An arginine on one of the target's helices meets almost every kind of chemistry in this site: the starting nanobody offers it an acid, a backbone hydrogen bond, a hydrophobic side chain and even another arginine. The target is a fungal N-terminal domain-containing protein from leotiomyceta, and the sequence here may be just one domain of it.

Target sequence: MSFGFSSGNFIAAIELANRIRKEFVNAPGQFKAISDEVRGLSITLQDIDINLSDHELNDQQQIRLQEISSSCRNVLNELEETARKYQVLEYKGGSLSIKAKRVWKRLNLEPEDIRKLRDRITSNVLLLSTFLGEISSQIITEAKRGIDQLNQKQNDQE

Starting nanobody (VHH): QVQLQESGGGLVQPGGSLRLSCAASGSTSRIYAMGWYRQVPGKERELVATIFSSGDEIFADSARGRFTISRGNAKNTVYLQMNNLKPEDTAVYYCWSKVRGYSRGSTWGQGTQVTVSS

Predicted complex (target, then binder):
């Protein structure tokens, strides 16, 4: 339980994001933005997963990544529950177009809630991107420190 | 234990098409996703497209509407069809794969050059 993020946790979040994206892909105009924004989140999660495969995070970094991941899953779970709520109200046998309209109708009725969900999606993308940038910067700094140590050993031999 | 072999890169005129192939070998049964990254010299790699074992596909903005991704009949080969190519698409394209579970991690191909002359 102390390990905050594993490849398996990221895979689950990526799969959830992709399901949510597909639920909204055929939604009417203003709700198409959710599909695009969740697509961006899925891509960012994939970037993190791929770039962290071989990097050991310290305890602080693991806690921070776990917090961001929980935030991502929370917003995705809210979107999934919203879609599921409308599906429960549906009569069976609808077309994909009809299914998309059900989801859009729910989201359309509460513009402020839609804006908040979209803001949370894009905020999580920013948090993840910032985190990845910080890890990348740390890798560069560690490499520079190693180079400096080699140079100092070389100077000491002179 | 997955090995990836790419092919299909080359030189093409703007507006042209290329099809990249990536063949996976080794312990492929646990592959959950395969896809393509590209890298322009001096820039970070960027995701182009992913195809998941479920059959779901995802594309970066730069590829949407122009590129498609698919699996071969054996499901160990992934294709990236690139249409309406632009000079901005010039890059080294890397196939990658990711396995499910606790095993590490990403596997990358050697890269294949795509050049779109202006």
């Amino acid at each position: 339980m102390s390990f905050g993020f594993s490849s398996g946790n990221f895979i689950a979040a990526i799969e959830l994001a992709n399901r949510i994206r597909k639920e909204f892909v055929n939604a009417p105009g203003q709700f198409k933005a959710i599909s695009d924004e969740v697509r961006g989140l899925s891509i960012t999660l994939q970037d993190i997963d791929i770039n962290l495969s071989d990097h050991e995070l310290n305890d602080q970094q693991q806690i921070r990544l776990q917090e961001i991941s929980s935030s991502c899953r929370n917003v995705l779970n809210e979107l999934e529950e919203t879609a599921r709520k409308y599906q429960v109200l549906e009569y069976k046998g609808g077309s994909l177009s009809i299914k998309a309209k059900r989801v859009w109708k729910r989201l359309n009725l509460e513009p402020e809630d839609i804006r908040k969900l979209r803001d949370r999606i894009t905020s999580n993308v920013l948090l993840l991107s910032t985190f990845l940038g910080e890890i990348s910067s740390q890798i560069i700094t560690e490499a520079k420190r190693g180079i400096d140590q080699l140079n100092q050993k070389q100077n000491d031999q002179e | 234990q997955v090995q990836l072999q790419e092919s299909g890169g080359g030189l093409v005129q703007p507006g042209g098409s290329l099809r990249l192939s990536c063949a996976a070998s080794g312990s492929t049964s646990r592959i959950y996703a395969m896809g393509w990254y590209r890298q322009v010299p001096g820039k970070e790699r960027e995701l182009v497209a992913t195809i998941f074992s479920s059959g779901d596909e995802i594309f970066a903005d730069s590829a949407r509407g122009r590129f498609t991704i698919s699996r071969g009949n054996a499901k160990n080969t992934v294709y990236l069809q690139m249409n309406n190519l632009k000079p901005e698409d010039t890059a080294v394209y890397y196939c990658w794969s990711k396995v499910r579970g606790y095993s590490r991690g990403s596997t990358w191909g050697q890269g294949t050059q795509v050049t779109v002359s202006s």

Numbering runs sequentially along each chain and follows no antibody scheme. All the structures and binding outcomes here come from computation, and none has been measured.

That arginine is target R39, and the binder reaches it with CDR2 and the adjoining framework. Nearby, binder F52 lies against target I14 and N18, while Y32 in CDR1 rests on target I11. Binder Y37, W96 and W108 gather around target I50, and CDR3 makes salt bridges to target E15 and D49. Each variant is built from, and compared with, the best design so far, called the parent sequence.

Q: What happens with F to H at position 52, in CDR2, together with R to I at position 104, in CDR3?

A: Computed binding goes down sharply, and the parent sequence stays. In the parent, F52 lies against target I14 and N18, and R104 rests on target S53 and hydrogen bonds to its backbone. The variant cannot be placed reliably, so its contacts are unknown. Histidine is smaller and more polar than phenylalanine, and isoleucine has no side-chain donor, so either substitution could be responsible.

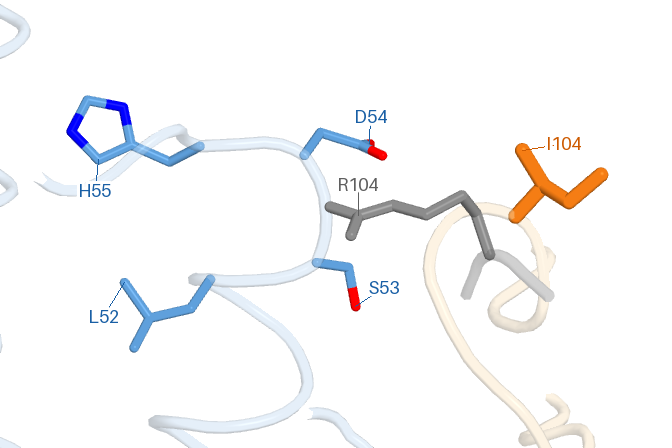
R to I at position 104, laid onto the parent's pose near target L52, S53, D54 and H55, with the old side chain gray, the new one orange and target residues blue. Throughout, dashed lines are the polar contacts of just the one model drawn; the text goes by what most predictions agree on, which may be fewer bonds.

Q: How about Y to W at position 32, in CDR1, with F to V at position 59, in CDR2?

A: The modelled interface improves, and this variant becomes the parent sequence. Where Y32 reaches only target I11, W32 spreads across I11, I14 and E15 and hydrogen bonds to E15. Binder F52 also gains contact with target Q46, while V59 keeps the backbone hydrogen bond to target R39. An indole, with its broad face and NH donor, seems well suited to isoleucines beside a glutamate. That makes W32 the likelier contributor, although the substitutions are not tested separately.

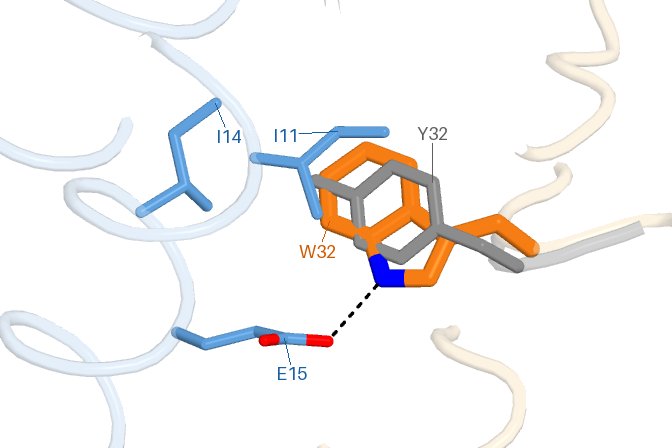
Y to W at position 32, with target I11, I14 and E15.

Q: Within CDR2, what follows from F to S at position 52 and V to M at position 59?

A: The variant is far inferior by the score and is dropped, with no dependable bound structure to inspect. The parent's F52 covers target I14, N18 and Q46, a surface that serine is too small to span. Position 59 binds target R39 through its backbone, which methionine could also do, so suspicion falls mainly on the lost ring.

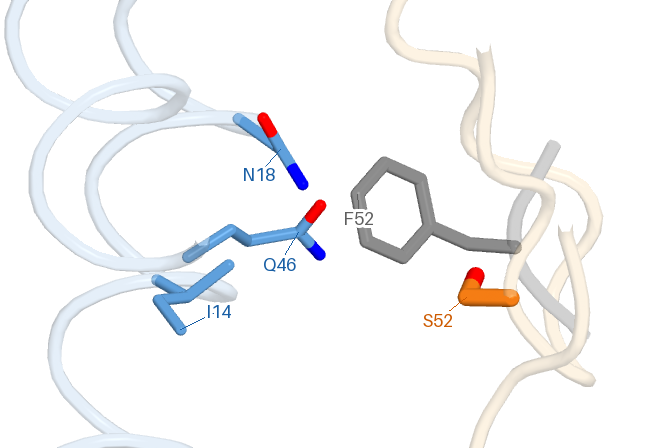
F to S at position 52, with target I14, N18 and Q46.

Q: Suppose CDR2 takes D to G at position 56 and E to K at position 57. Which way does the prediction move?

A: The pair is predicted to destabilize the complex greatly, so the parent sequence stands. There, D56 forms a salt bridge with target K22, and the backbone of E57 hydrogen bonds to target R21. The variant's pose is uncertain, but removing both acids and adding a lysine plausibly makes the loop a poor match for these basic residues. Glycine may also loosen the loop.

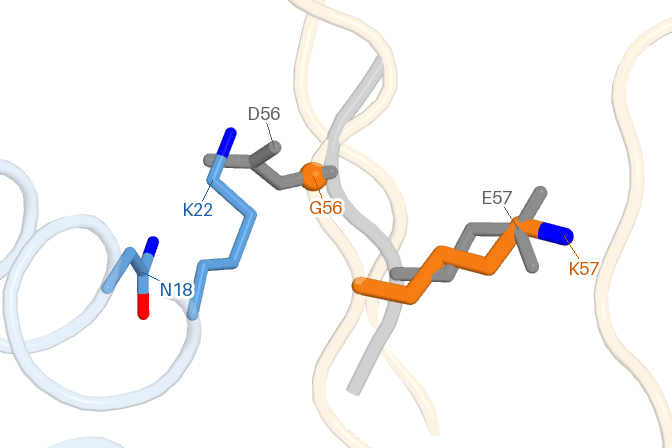
D to G at position 56 and E to K at position 57, laid onto the parent's pose, with target N18 and K22.

Q: What would you expect in CDR3 from K to I at position 98 and Y to E at position 102?

A: Computed binding falls steeply, and neither substitution is kept. In the parent, K98 pairs with target D49, while Y102 only grazes target S7. No trustworthy pose emerges for the variant. Isoleucine cannot make the salt bridge, and the added glutamate further reduces the positive charge of a loop that faces target acids, so both may contribute.

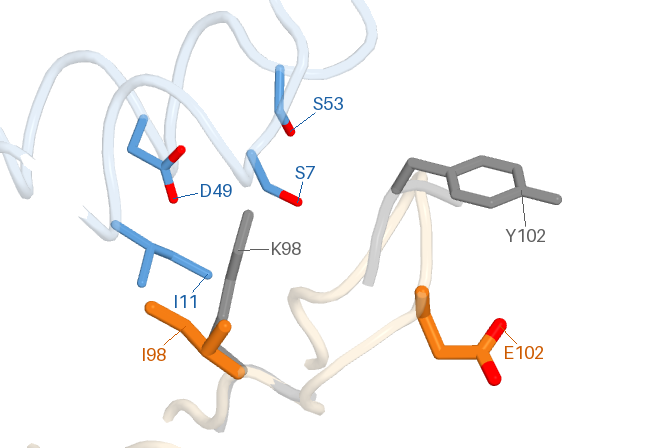
K to I at position 98 and Y to E at position 102, laid onto the parent's pose, with target S7, I11, D49 and S53.

Q: And F to W at position 52, with V to L at position 59?

A: Computed binding is about level, and the parent sequence is retained. W52 covers target I14, N18 and Q46 just as phenylalanine does, and L59 keeps the backbone bond to target R39. Elsewhere, binder I58 gains contact with target R21 and binder R104 with target S53, while binder L47 loses target Q46. The patch facing position 52 appears to accept a larger aromatic ring without rewarding it.

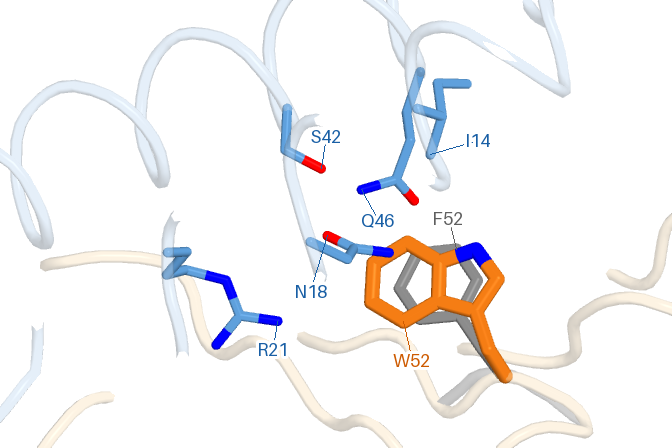
F to W at position 52, with target I14, N18, R21, S42 and Q46.

Q: What does S to V at position 106, in CDR3, do alone?

A: It is predicted to stabilize the complex and joins the parent sequence. S106 has no consistent partner in the parent, whereas V106 sits against target I50. Binder Y37 also gains a hydrogen bond to target N51. As the only substitution, valine earns the credit, probably because it extends the hydrophobic surroundings that the binder's aromatic residues give I50.

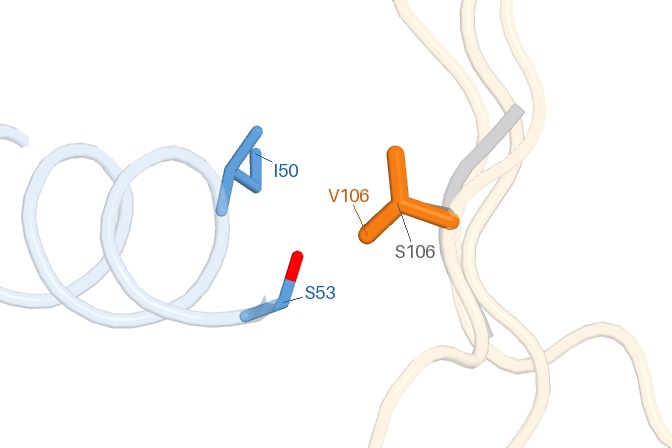
S to V at position 106, with target I50 and S53.

Q: Take W to G at position 32 and E to Q at position 57. How does this variant fare?

A: The modelled interface deteriorates badly, and the variant is set aside without a credible pose. Glycine has nothing to replace the indole's contacts with target I11, I14 and E15. Glutamine could in principle keep the backbone bond from position 57 to target R21, so the missing tryptophan is the stronger suspect, though the lost charge may matter too.

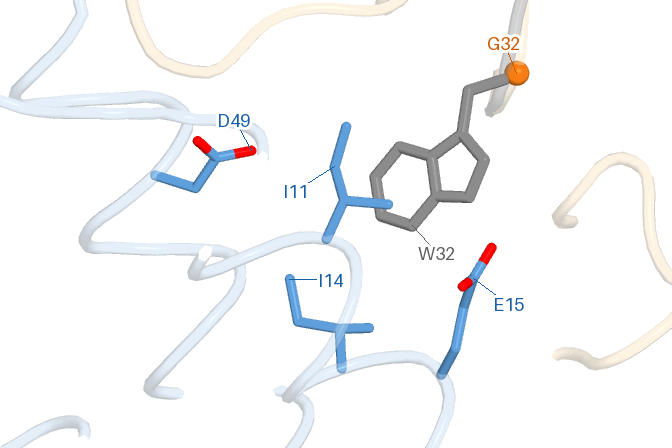
W to G at position 32, laid onto the parent's pose, with target I11, I14, E15 and D49.

Q: What of F to I at position 52, paired with G to L at position 101 in CDR3?

A: Together they are expected to hurt a great deal, and the parent sequence is unchanged. The parent's F52 lies across target I14, N18 and Q46, and G101 just brushes target I11. The new contacts cannot be read with confidence. Branched isoleucine may be a poor stand-in for a flat ring, or leucine may crowd or reshape CDR3. Every variant lacking a large aromatic at position 52 has fared badly, but each also carries another substitution.

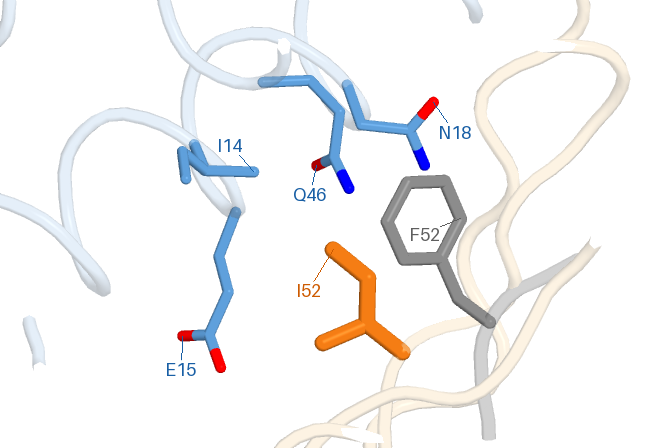
F to I at position 52, with target I14, E15, N18 and Q46.

Q: Where do W to Y at position 32 and D to P at position 56 lead?

A: Computed binding goes down a long way, and the variant is discarded. Y32 holds only target I11, giving up I14 and E15, hydrogen bond included. P56 merely skims target N18 and K22, so the salt bridge to K22 is gone, and binder R100 loses contact with target I11. Both CDR1 and CDR2 lose interactions, and the cost cannot be divided between them.

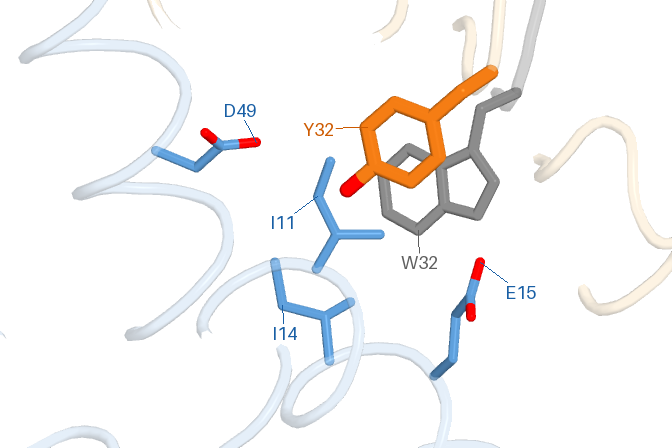
W to Y at position 32, with target I11, I14, E15 and D49.

Q: How does the design respond to I to L at position 58, in CDR2?

A: It is essentially tied by the score, and I58 stays. Both side chains rest against target R39 and I43, and the variant adds a contact between binder K98 and target I11. This spot seems to accommodate an aliphatic side chain of this size wherever it branches.

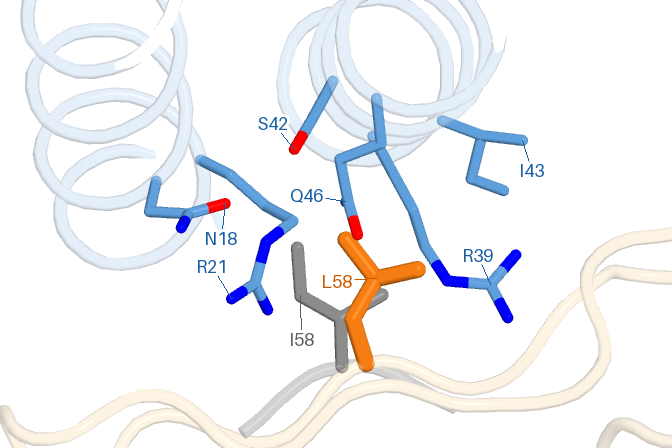
I to L at position 58, with target N18, R21, R39, S42, I43 and Q46.

Q: Consider V to W at position 59 with V to S at position 106. What is the result?

A: The modelled interface deteriorates markedly, so both valines remain. W59 preserves the backbone bond to target R39, but S106 gives up target I50 and hardly reaches S53. In the binder's framework, Y37 and R45 lose hydrogen bonds to target N51, and L47 loses target Q46. Undoing the earlier gain at position 106 probably explains part of the drop, and the bulky tryptophan may add to it.

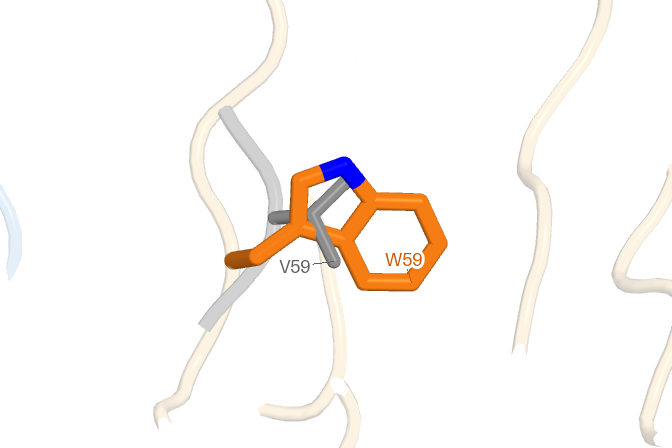
V to W at position 59, with no target residue near enough to be drawn.

Q: What about R to T at position 100, in CDR3?

A: Computed binding hardly moves, and the parent sequence keeps its arginine. R100 lies on target I11 and forms a salt bridge with target E15, whereas T100 makes only glancing contact with I11. Binder R104 gains a hydrogen bond to the backbone of target S53. That may compensate, or the salt bridge may be worth little, as is common for charge pairs exposed to water.

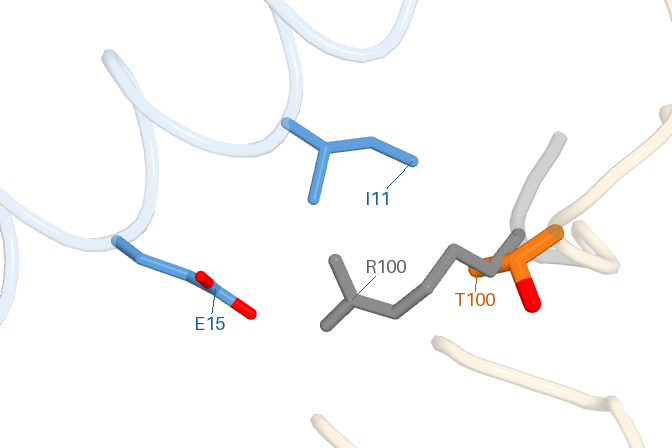
R to T at position 100, with target I11 and E15.

Q: What comes of V to F at position 59 and K to R at position 98?

A: The variant is superior by the score and becomes the parent sequence. R98 keeps the salt bridge to target D49 and trades lysine's hydrogen bond to target S7 for contact with target I11 and I50. F59, the starting residue, makes the same backbone bond to target R39 as valine. Binder I58 gains target N18, while binder E57 loses its backbone bond to target R21. Arginine's reach across both isoleucines is a plausible reason for the gain, but a contribution from F59 cannot be excluded.

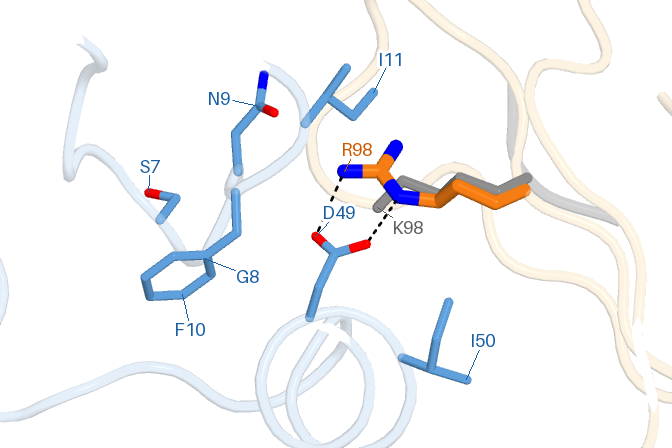
K to R at position 98, with target S7, G8, N9, F10, I11, D49 and I50.

Q: How do S to D at position 54, in CDR2, and Y to P at position 102, in CDR3, affect the complex?

A: The modelled interface is about as good as before, and the parent sequence stays. Neither original residue has a lasting contact with the target. P102 has none either, and D54 only brushes target K22. Binder D56 gains a salt bridge to target R21, while binder I58 loses target N18. Both substituted positions appear to lie at the margin of the interface.

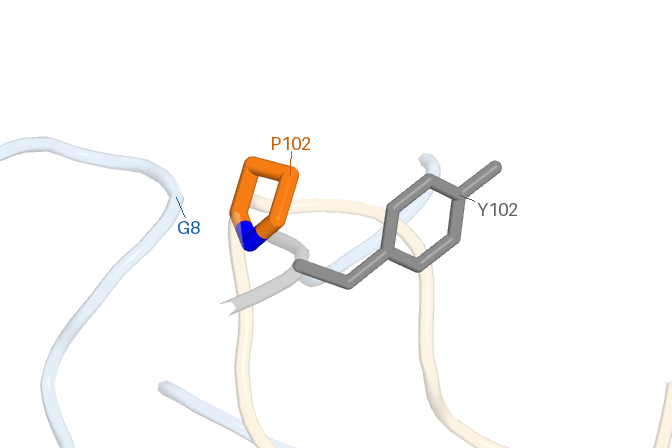
Y to P at position 102, with target G8.

The best design overall is therefore the variant that introduces R98. It differs from the start by Y to W at position 32, K to R at position 98 and S to V at position 106, with position 59 back at phenylalanine. Its computed binding is far above that of the start, and its interface is predicted with confidence.

Final sequence: QVQLQESGGGLVQPGGSLRLSCAASGSTSRIWAMGWYRQVPGKERELVATIFSSGDEIFADSARGRFTISRGNAKNTVYLQMNNLKPEDTAVYYCWSRVRGYSRGVTWGQGTQVTVSS

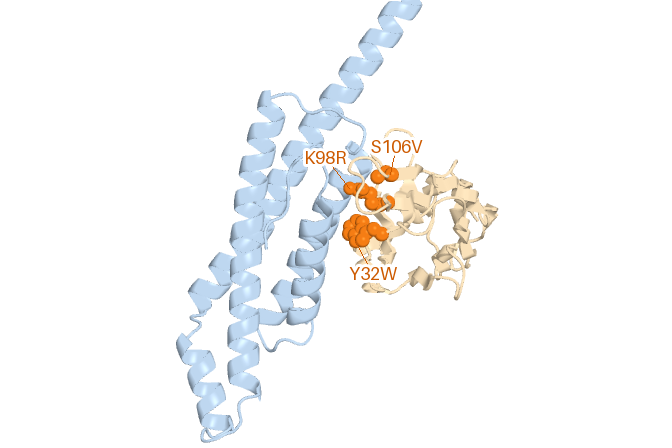
The whole final complex, with the target pale blue, the binder pale orange and the side chains that differ from the start as orange spheres.

The predictions favor a binder that covers this target's isoleucines and answers the charges beside them. That means tryptophan at position 32 for target I11, I14 and E15, and a large aromatic, F or W, at position 52 for target I14, N18 and Q46. Valine at position 106 joins binder Y37, W96 and W108 around target I50. A positive residue at position 98, arginine in the best design, meets target D49, and an acid at position 56 meets target K22. Around target R39, position 58 takes I or L, and position 59 binds through its backbone. Positions 54, 100 and 102 show some freedom.

The predictions argue against glycine or tyrosine at position 32, smaller or nonaromatic residues at 52, serine at 106, and removing the acids of CDR2 or the positive charge at 98. Most of these warnings rest on paired substitutions and remain inferences, while the preference for valine over serine at position 106 is shown by that substitution alone.